# Questions an antibody Fv faces on the surface of excisionase

Target, bacterial excisionase: MTITYVKLGWVKAKIIEQHKGFTDDALNRMRQTGKIVEGVHWKKVRGVVVYNYEKLDEYFDNDGIAA

Starting antibody, VH (HC) then VL (LC), each chain numbered sequentially: VH: EVQLVQSGAEVKKPGESLKISCKGSGYSFTFGVLHWVRQAPGQRLEWMGSIILLIGKPAYNQKFKDRFVFSLDTSVSTAYLQISSLKAEDTAVYYCARSLIFDRVYWGQGTTVTVSS VL: DIQMTQSPSSVSASVGDRVTITCSASQGIGKFLNWYQQKPGKAPKLLIYHASSLASGVPSRFSGSGSGTDFTLTISSLQPEDFATYYCQYENRNGDTFGGGTKLEIK

The two are predicted to dock like this:
Amino acid sequence: MTITYVKLGWVKAKIIEQHKGFTDDALNRMRQTGKIVEGVHWKKVRGVVVYNYEKLDEYFDNDGIAA
Amino acid sequence: EVQLVQSGAEVKKPGESLKISCKGSGYSFTFGVLHWVRQAPGQRLEWMGSIILLIGKPAYNQKFKDRFVFSLDTSVSTAYLQISSLKAEDTAVYYCARSLIFDRVYWGQGTTVTVSS
Amino acid sequence: DIQMTQSPSSVSASVGDRVTITCSASQGIGKFLNWYQQKPGKAPKLLIYHASSLASGVPSRFSGSGSGTDFTLTISSLQPEDFATYYCQYENRNGDTFGGGTKLEIK
């Protein structure tokens, strides 16, 4: 059996909530305060907000870690 | 540990310029929003604007768009506030604050600026 | 721009009292409101974020409520160390705003 890593890419908030536990309200808060960056962590596609799953992982993995 | 350390107090004359530094330590200076906030003696906190650390993009309160410039030097994990053509009304304590997700907000110790009248 | 109106501007109270401070926004801001405590000569300290969430390490006697335009900070049993000025803040990337502050004096 071969295990293949699949990049999720740009997904709706529901997918982020299922995998990361952040609610749509929490993600909206992060966008409105500028803590996650348009064009990097999120974008609008035909009026729908989508998130870059891998870029959010990078953010959360690196946030607050002491050396 | 996460710290923001600001440059020391300044005493200036009207018309001069200054540059306040805000140096991050402990780990990566990559994520979050860095705010500049000032407080004149006996007055309320006043938001001056912010800069997104990841992309270096500033946003200014309309009041502070003229003589105030935010910048970053990511190679030394430092944000700067430059003030030109100083006026007596610029006398204040200037704070930097780094805002991350949830309750993770870190304030510098403040930089006291005195502009003699 | 959104204005934040804070009241009262000052209050005197005794240890053990319940104190309520209010903050009103000129437009609806959801729950994008923080409360800060500031003591003389010190940087502000975050107490409440997202209108009602208690920041880490903050005593449970502090609580926040509200959404939209009207918000409150409550100290359920005032302690001597609560002598400070309190600020509400509308947290926004493009138009962040502090209230005028409420100076809390202990009788």
């Amino acid at each position: 059996m071969t295990i293949t890593y699949v990049k999720l890419g740009w997904v709706k908030a529901k997918i982020i909530e299922q995998h990361k536990g952040f609610t749509d309200d929490a993600l909206n808060r992060m966008r409105q305060t500028g803590k996650i960056v348009e064009g990097v962590h999120w974008k609008k596609v035909r009026g729908v907000v989508v998130y870059n799953y891998e870029k959010l992982d990078e953010y959360f993995d690196n946030d607050g870690i002491a050396a | 540990e996460v710290q923001l350390v600001q440059s020391g107090a300044e005493v200036k004359k009207p018309g001069e310029s200054l540059k306040i530094s805000c140096k991050g330590s402990g780990y990566s200076f990559t994520f979050g929003v860095l705010h500049w906030v000032r407080q004149a003696p006996g007055q309320r906190l006043e938001w001056m604007g912010s800069i997104i650390l990841l992309i270096g993009k500033p946003a200014y309160n309309q009041k502070f768009k003229d003589r105030f410039v935010f910048s970053l030097d990511t190679s030394v994990s430092t944000a700067y506030l430059q003030i030109s053509s100083l006026k007596a009304e610029d006398t204040a304590v200037y704070y930097c604050a780094r805002s991350l997700i949830f309750d993770r907000v870190y304030w510098g110790q403040g930089t006291t600026v005195t502009v003699s009248s | 721009d959104i204005q934040m109106t804070q009241s009262p501007s000052s209050v005197s109270a005794s240890v053990g009292d319940r104190v309520t401070i209010t903050c009103s926004a000129s437009q609806g801001i959801g729950k994008f409101l923080n409360w800060y405590q500031q003591k003389p000569g010190k940087a502000p300290k975050l107490l409440i974020y997202h209108a009602s969430s208690l920041a880490s390490g903050v005593p449970s006697r502090f609580s926040g409520s509200g959404s939209g335009t009207d918000f409150t900070l409550t100290i359920s049993s005032l302690q001597p160390e609560d002598f400070a000025t309190y600020y509400c803040q509308y947290e926004n990337r493009n138009g962040d705003t502090f209230g005028g502050g409420t100076k809390l004096e202990i009788k």

None of the antibodies described here has been made or tested; the structures and the binding effects alike are computed predictions.

## HC Phe31, HC Arg104 and LC Phe32

What happens when HC Phe31→Met/Leu54→Asn/Phe102→Gln is combined with LC Phe32→Tyr?

This design is predicted to be strongly deleterious, so the parent sequence stays as it was. In the parent, HC Phe31 in CDR-H1 packs against target Tyr59 and Asn62, HC Leu54 in CDR-H2 against Val37 and Val40, HC Phe102 in CDR-H3 against Phe22, and LC Phe32 in CDR-L1 against Arg29 and Gln32. The model finds no reliable placement for any of the four replacements. Three of them reduce aromatic or nonpolar character at greasy contacts, which may contribute, but the mutations cannot be judged separately.

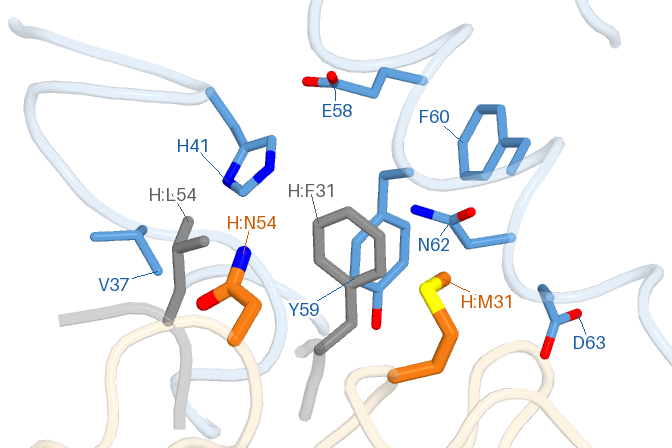
HC Phe31→Met and Leu54→Asn near target Val37, Tyr59 and Asn62, with the old side chains gray, the new ones orange and the target's residues blue. Only one of the repeated predictions is pictured each time, with dashes for its possible hydrogen bonds; the text goes by what most predictions agree on, which may be fewer bonds.

What does HC Ile52→Val/Arg104→Asp do?

A predicted loss follows, and neither mutation is kept. HC Ile52, in CDR-H2, has only slight contact with target Gly34 and Val37, and Val keeps just the touch on Val37. In CDR-H3, the Arg104 side chain hydrogen-bonds to the backbone of Asp63; Asp104 holds no lasting contact. Putting a negative charge near the acidic Asp63 is a likely handicap. Hydrogen bonds from HC Ser99 and the Leu100 backbone to Lys35 also vanish, while the HC Gly32 backbone gains one to Tyr59 and LC Arg93 gains one to the backbone of Arg31.

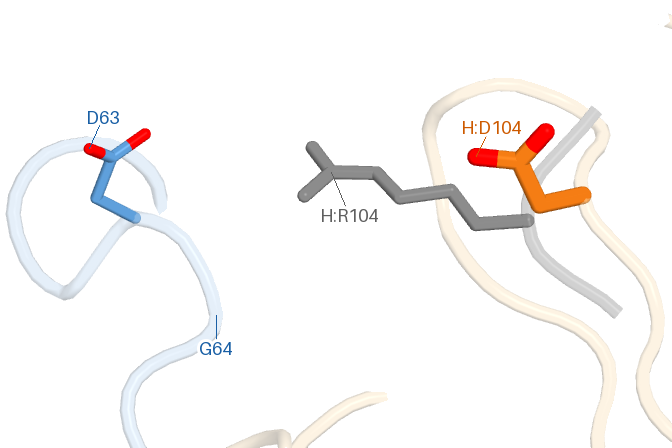
HC Arg104→Asp beside target Asp63 and Gly64.

And if HC Tyr27→Phe in CDR-H1 is paired with LC Phe32→Ile in CDR-L1?

The pair is predicted to be deleterious, and the parent sequence is retained. Curiously, HC Phe27 gains contact: Tyr27 only grazes target Asp63, Gly64 and Ala66, whereas Phe27 packs against Gly64, Ile65 and Ala66. LC Ile32 still rests on Arg29 and Gln32, as Phe32 does. These contacts do not explain the loss.

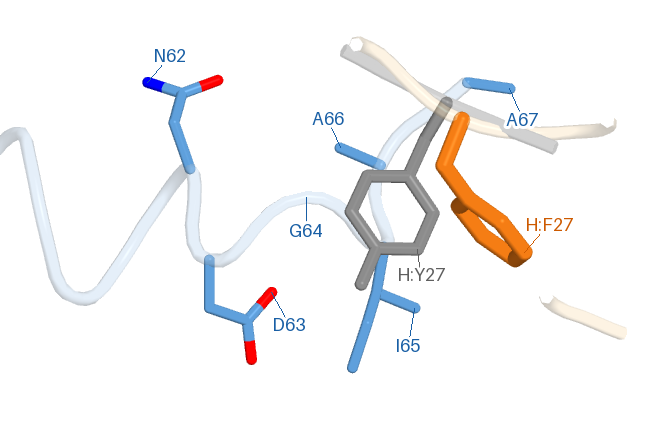
HC Tyr27→Phe near target Asp63, Gly64, Ile65 and Ala66.

## CDR-L3 along target Gln32 to Lys35

How does LC Asn92→His/Arg93→Ile change the light chain's grip?

It is predicted to be beneficial, and both mutations pass into the parent sequence. LC Asn92 merely brushes target Gln32; His92 packs on it and hydrogen-bonds to it. Position 93 keeps its backbone-to-backbone hydrogen bond with Gln32, while its side-chain packing shifts from Thr33 and Gly34 to Gln32 and Gly34. Removing a positive charge from a stretch that includes Arg29, Arg31 and Lys35 may also help, though the two mutations are not separated.

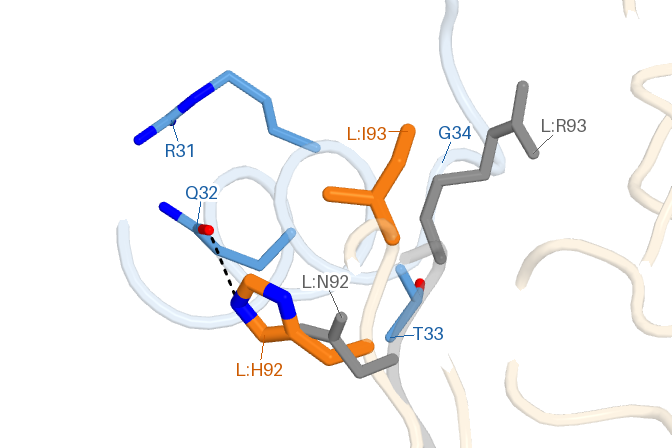
LC Asn92→His and Arg93→Ile facing target Arg31, Gln32, Thr33 and Gly34.

What becomes of the complex with HC Tyr27→Phe/Phe31→Asn/Gly32→Gln and LC Glu91→Arg?

A large predicted loss, leaving the parent unchanged. There, HC Tyr27 packs on target Asp63, Phe31 on Tyr59 and Asn62, and the Gly32 backbone hydrogen-bonds to Tyr59. LC Glu91 packs on Thr33 and forms a salt bridge with Lys35. None of the new residues can be placed with confidence. Arg91 would bring positive charge toward Lys35, a plausible source of repulsion, but three other mutations accompany it.

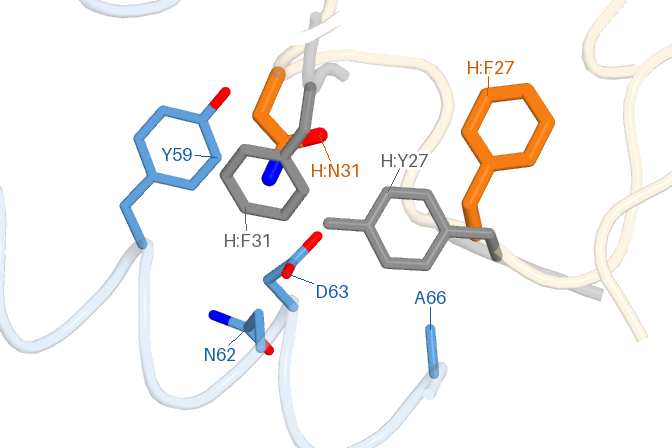
HC Phe31→Asn and Tyr27→Phe laid onto the earlier design's pose, near target Tyr59, Asn62, Asp63 and Ala66.

What follows from LC Tyr49→His/His92→Pro?

This design is predicted to be far worse than its parent, which therefore stands. LC Tyr49, a framework residue, has no lasting contact with the target, and His49 adds only a faint touch on Arg29. The clearer change is at position 92, where Pro loses both the hydrogen bond and the packing that His92 has with Gln32. Proline's side chain has no polar group to replace that bond, which probably contributes.

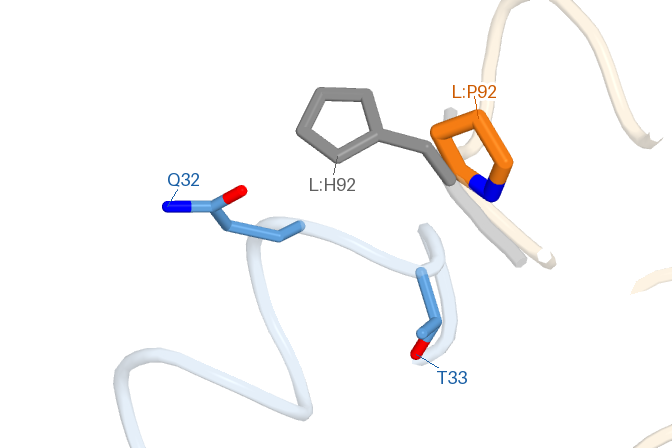
LC His92→Pro beside target Gln32 and Thr33.

What if HC Phe31→His meets LC His92→Gly/Ile93→Tyr/Asn94→Pro?

Again the prediction is strongly deleterious, and nothing is carried forward. HC His31 keeps the packing on target Tyr59 and Asn62, and LC Tyr93 keeps the backbone pairing with Gln32 while packing on Thr33 and Gly34. HC Ile101 even gains contact with Ile65. LC position 94 has no lasting contact before or after. What visibly goes is His92's hold on Gln32, since Gly has no side chain to supply it; whether that accounts for so large a loss is uncertain.

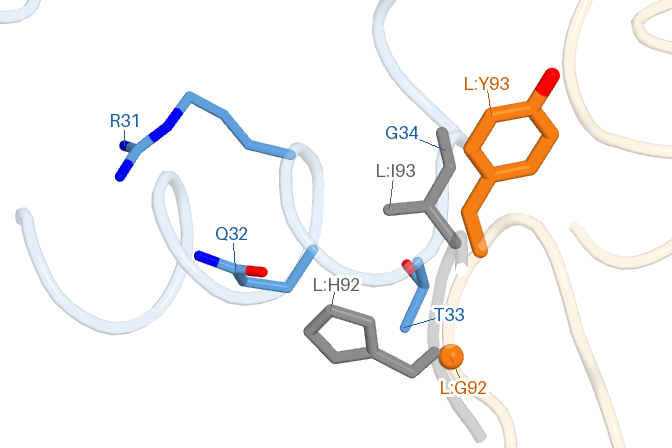
LC Ile93→Tyr and His92→Gly near target Arg31, Gln32, Thr33 and Gly34.

## CDR-H1 and CDR-H3 around target Tyr59 and Asp63

Does HC Val33→Leu, made together with LC Tyr49→Gln, alter binding?

The predicted effect is neutral, so the parent sequence remains in place. In CDR-H1, HC Val33 packs on target Gly34, and Leu33 extends that contact to Lys35. LC position 49 has no steady contact with either residue. Val and Leu are both nonpolar and close in size, which fits the small effect.

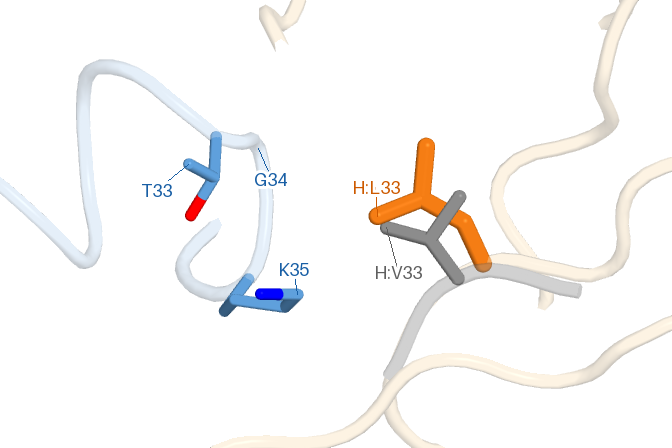
HC Val33→Leu against target Thr33, Gly34 and Lys35.

What does HC Ile101→Phe/Arg104→Phe do to CDR-H3?

It is predicted to be deleterious and is not adopted. Ile101 packs on target Met30, Tyr59, Phe60 and Asp63, while Phe101 keeps only Tyr59 and Phe60. Arg104 forms a salt bridge with Asp63 in this parent; Phe104 makes no lasting contact. HC Phe102 gains packing on Ala26. An uncharged Phe cannot replace the salt bridge, a likely part of the loss.

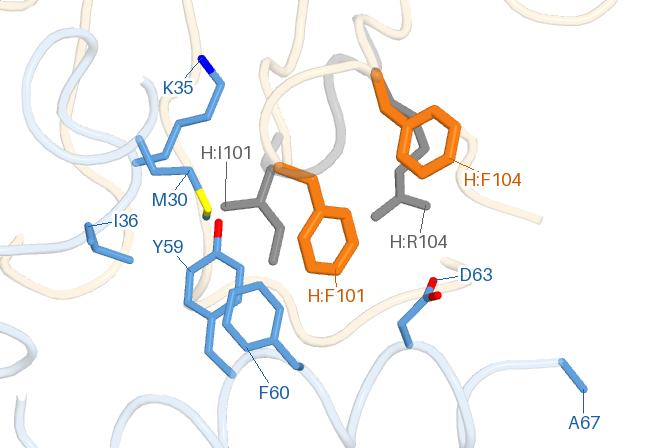
HC Ile101→Phe and Arg104→Phe near target Met30, Tyr59, Phe60 and Asp63.

How does HC Phe31→His/Ile101→Pro fare?

A predicted gain, and both mutations join the parent sequence. The His31 side chain hydrogen-bonds to the backbone of target Tyr59 and still packs on that residue, though it gives up Asn62. Pro101 stays against Met30, Tyr59 and Phe60, trading Asp63 for Lys35. HC Tyr27 also gains packing on Ile65. His offers both a ring and a polar group, which may suit the spot beside Tyr59, but Pro101 could equally be responsible.

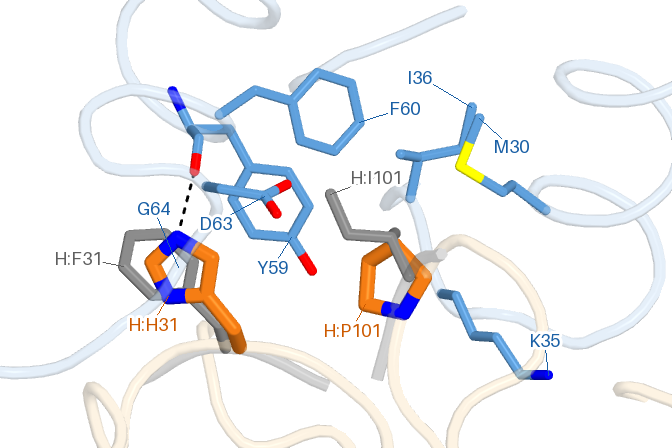
HC Ile101→Pro and Phe31→His around target Met30, Lys35, Tyr59 and Phe60.

And HC Ser28→Thr/Ile52→Arg/Phe102→Ala with LC Phe32→Leu?

The combination is predicted to be deleterious, and the parent is kept. HC Ser28 loses its backbone-to-backbone hydrogen bond with target Gly64, and Thr28 only grazes Asn62. Arg52 has no more than a light touch on Gly34. Phe102 packs on Phe22, Met30 and Phe60, but Ala102 scarcely reaches the first two; its small side chain probably leaves that nonpolar surface poorly covered. LC Leu32 keeps Arg29 and Gln32 but loses Thr33. The HC Tyr27 packing on Ile65 and the LC His92 hydrogen bond to Gln32 disappear too. New contacts do not make up for this: HC His31 with Asn62, an HC Asp103 salt bridge with Lys35, and an LC His50 hydrogen bond to Arg29.

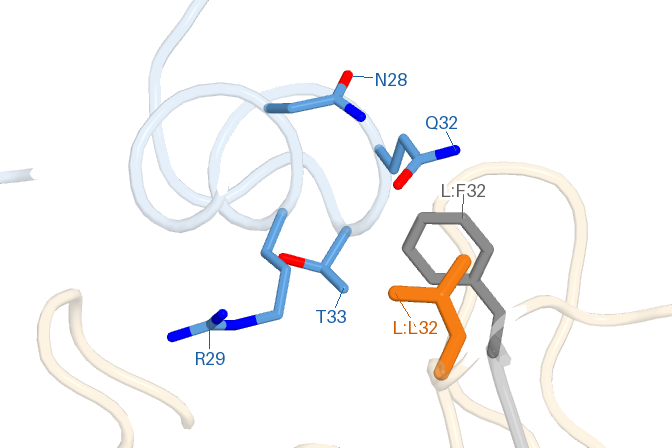
LC Phe32→Leu near target Asn28, Arg29, Gln32 and Thr33.

## CDR-H1 and CDR-H2 beside target Gly34 and Tyr59

What is the effect of HC Thr30→Ile/His31→Tyr?

Predicted binding is essentially unchanged, and the parent sequence holds. Thr30 barely meets target Tyr59, and Ile30 has no steady contact. Tyr31 gives up His31's hydrogen bond to the Tyr59 backbone but keeps packing on that residue. HC Tyr27 loses Ile65. The retained aromatic contact may offset the lost hydrogen bond.

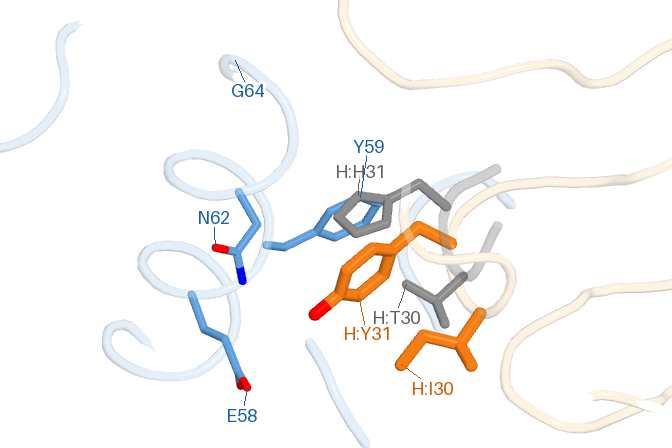
HC His31→Tyr and Thr30→Ile near target Tyr59, Asn62 and Gly64.

What if HC Thr30→Ile is joined instead by Ile52→Asn?

This too is predicted to be neutral, and neither mutation is carried forward. The Asn52 side chain hydrogen-bonds to the backbone of target Gly34, where Ile52 has only a faint contact with Val37. Against that, His31 loses its hydrogen bond to the Tyr59 backbone, HC Val33 its packing on Gly34, and HC Asp103 its salt bridge with Arg29. The polar gain is plausibly cancelled by these losses.

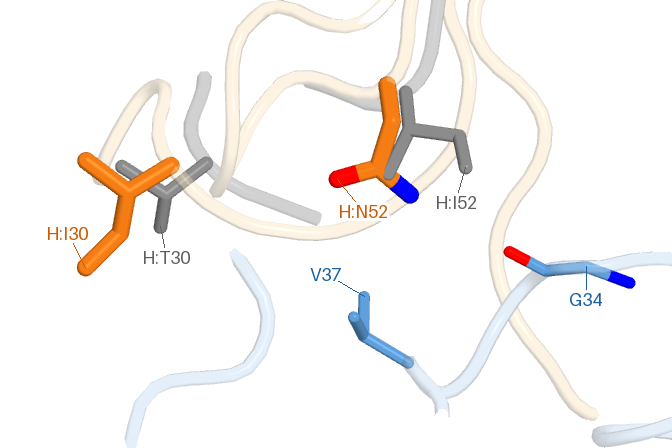
HC Ile52→Asn and Thr30→Ile near target Gly34 and Val37.

How is HC Val33→Tyr/Phe102→Tyr tolerated?

Poorly, by a wide predicted margin, so the parent remains. Tyr33 still packs on target Gly34, and Tyr102 keeps Phe22 and Phe60 but loses Met30. Around them, HC Ile55 loses Val37, and Pro101 loses Met30 and Lys35; Ser99 gains packing on Lys35. The larger side chains may disturb their neighbors, though the two mutations cannot be told apart.

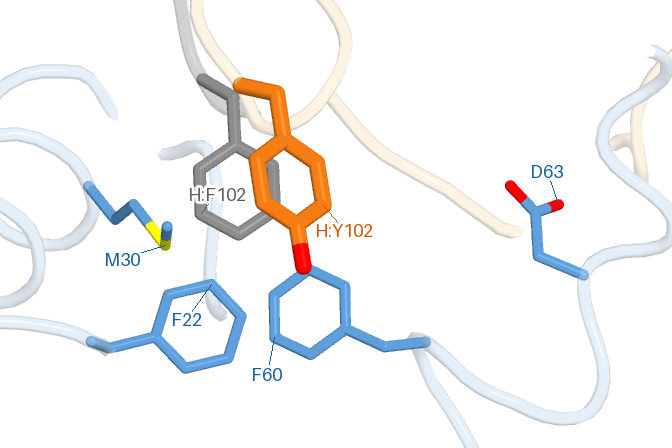
HC Phe102→Tyr against target Phe22, Met30, Phe60 and Asp63.

What does HC His31→Tyr/Ile52→Asn/Arg98→Gly with LC Gly95→Asp bring?

The design is predicted to be beneficial and becomes the new parent. Tyr31 packs on target Tyr59, Phe60 and Asp63, a broader contact than His31 has, though His31's hydrogen bond is lost. Asn52 again hydrogen-bonds to the Gly34 backbone. HC 98 and LC 95 lack steady contacts before and after. Elsewhere, HC Val2 packs on Ile65, the Ser28 backbone pairs with that of Asp63, and Leu54 reaches Tyr59. LC Phe32 loses Thr33, and LC His92 loses its contacts with Gln32. A larger aromatic ring and a polar CDR-H2 side chain may both help, but no variant isolates either.

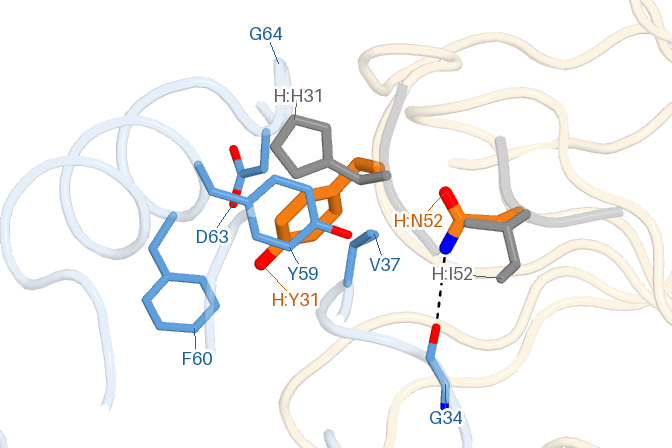
HC His31→Tyr and Ile52→Asn near target Gly34, Tyr59, Phe60 and Asp63.

## The whole interface

Which sequence is best overall? It is the last one described, with a large predicted gain over the starting antibody.

Final antibody, VH then VL: VH: EVQLVQSGAEVKKPGESLKISCKGSGYSFTYGVLHWVRQAPGQRLEWMGSINLLIGKPAYNQKFKDRFVFSLDTSVSTAYLQISSLKAEDTAVYYCAGSLPFDRVYWGQGTTVTVSS VL: DIQMTQSPSSVSASVGDRVTITCSASQGIGKFLNWYQQKPGKAPKLLIYHASSLASGVPSRFSGSGSGTDFTLTISSLQPEDFATYYCQYEHINDDTFGGGTKLEIK

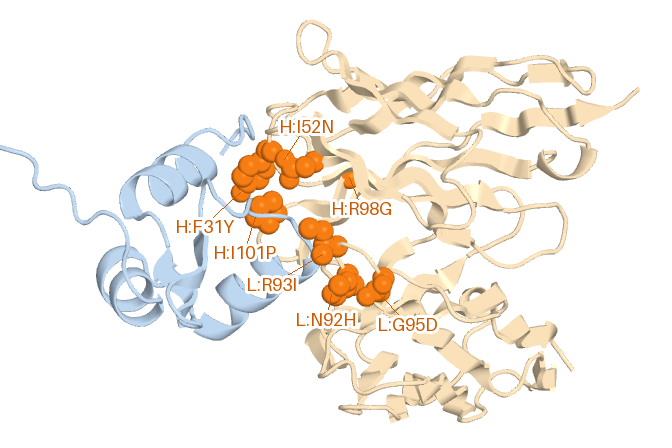
The whole final complex, with the target pale blue, the binder pale orange and the side chains that differ from the start shown as orange spheres.

What, then, does this target want from a binder? The predictions favor an aromatic residue at HC 31, beside target Tyr59: Phe, His and Tyr all pack there, while Met and Asn appear only in designs with large losses. They also favor Phe at HC 102, over Phe22, Met30 and Phe60; designs with Gln, Ala or Tyr all fare worse, always alongside other mutations. At HC 101, compact Pro appears in a gain and bulkier Phe in a loss.

At HC 52, a small polar Asn can reach the Gly34 backbone, though its design is neutral in one setting and beneficial in another. HC Val33 tolerates Leu, but Tyr comes with a large loss.

Charge should complement the target: LC Glu91 faces Lys35, and HC Asp103 faces Arg29. HC Arg104 is best left alone, since designs with Asp or Phe lose, even though the final model shows no steady contact for it. On the light chain, Phe32 is the safest choice over Arg29 and Gln32, and Ile93 suits the backbone pairing with Gln32. His92 is favored over Pro or Gly, with some doubt, because the best design no longer shows its contact.

What should be avoided is matching charges across the interface, shrinking the nonpolar side chains that cover Phe22 and Phe60, and crowding HC 33. Most of these mutations were made in combination, so each lesson is a lead to test singly.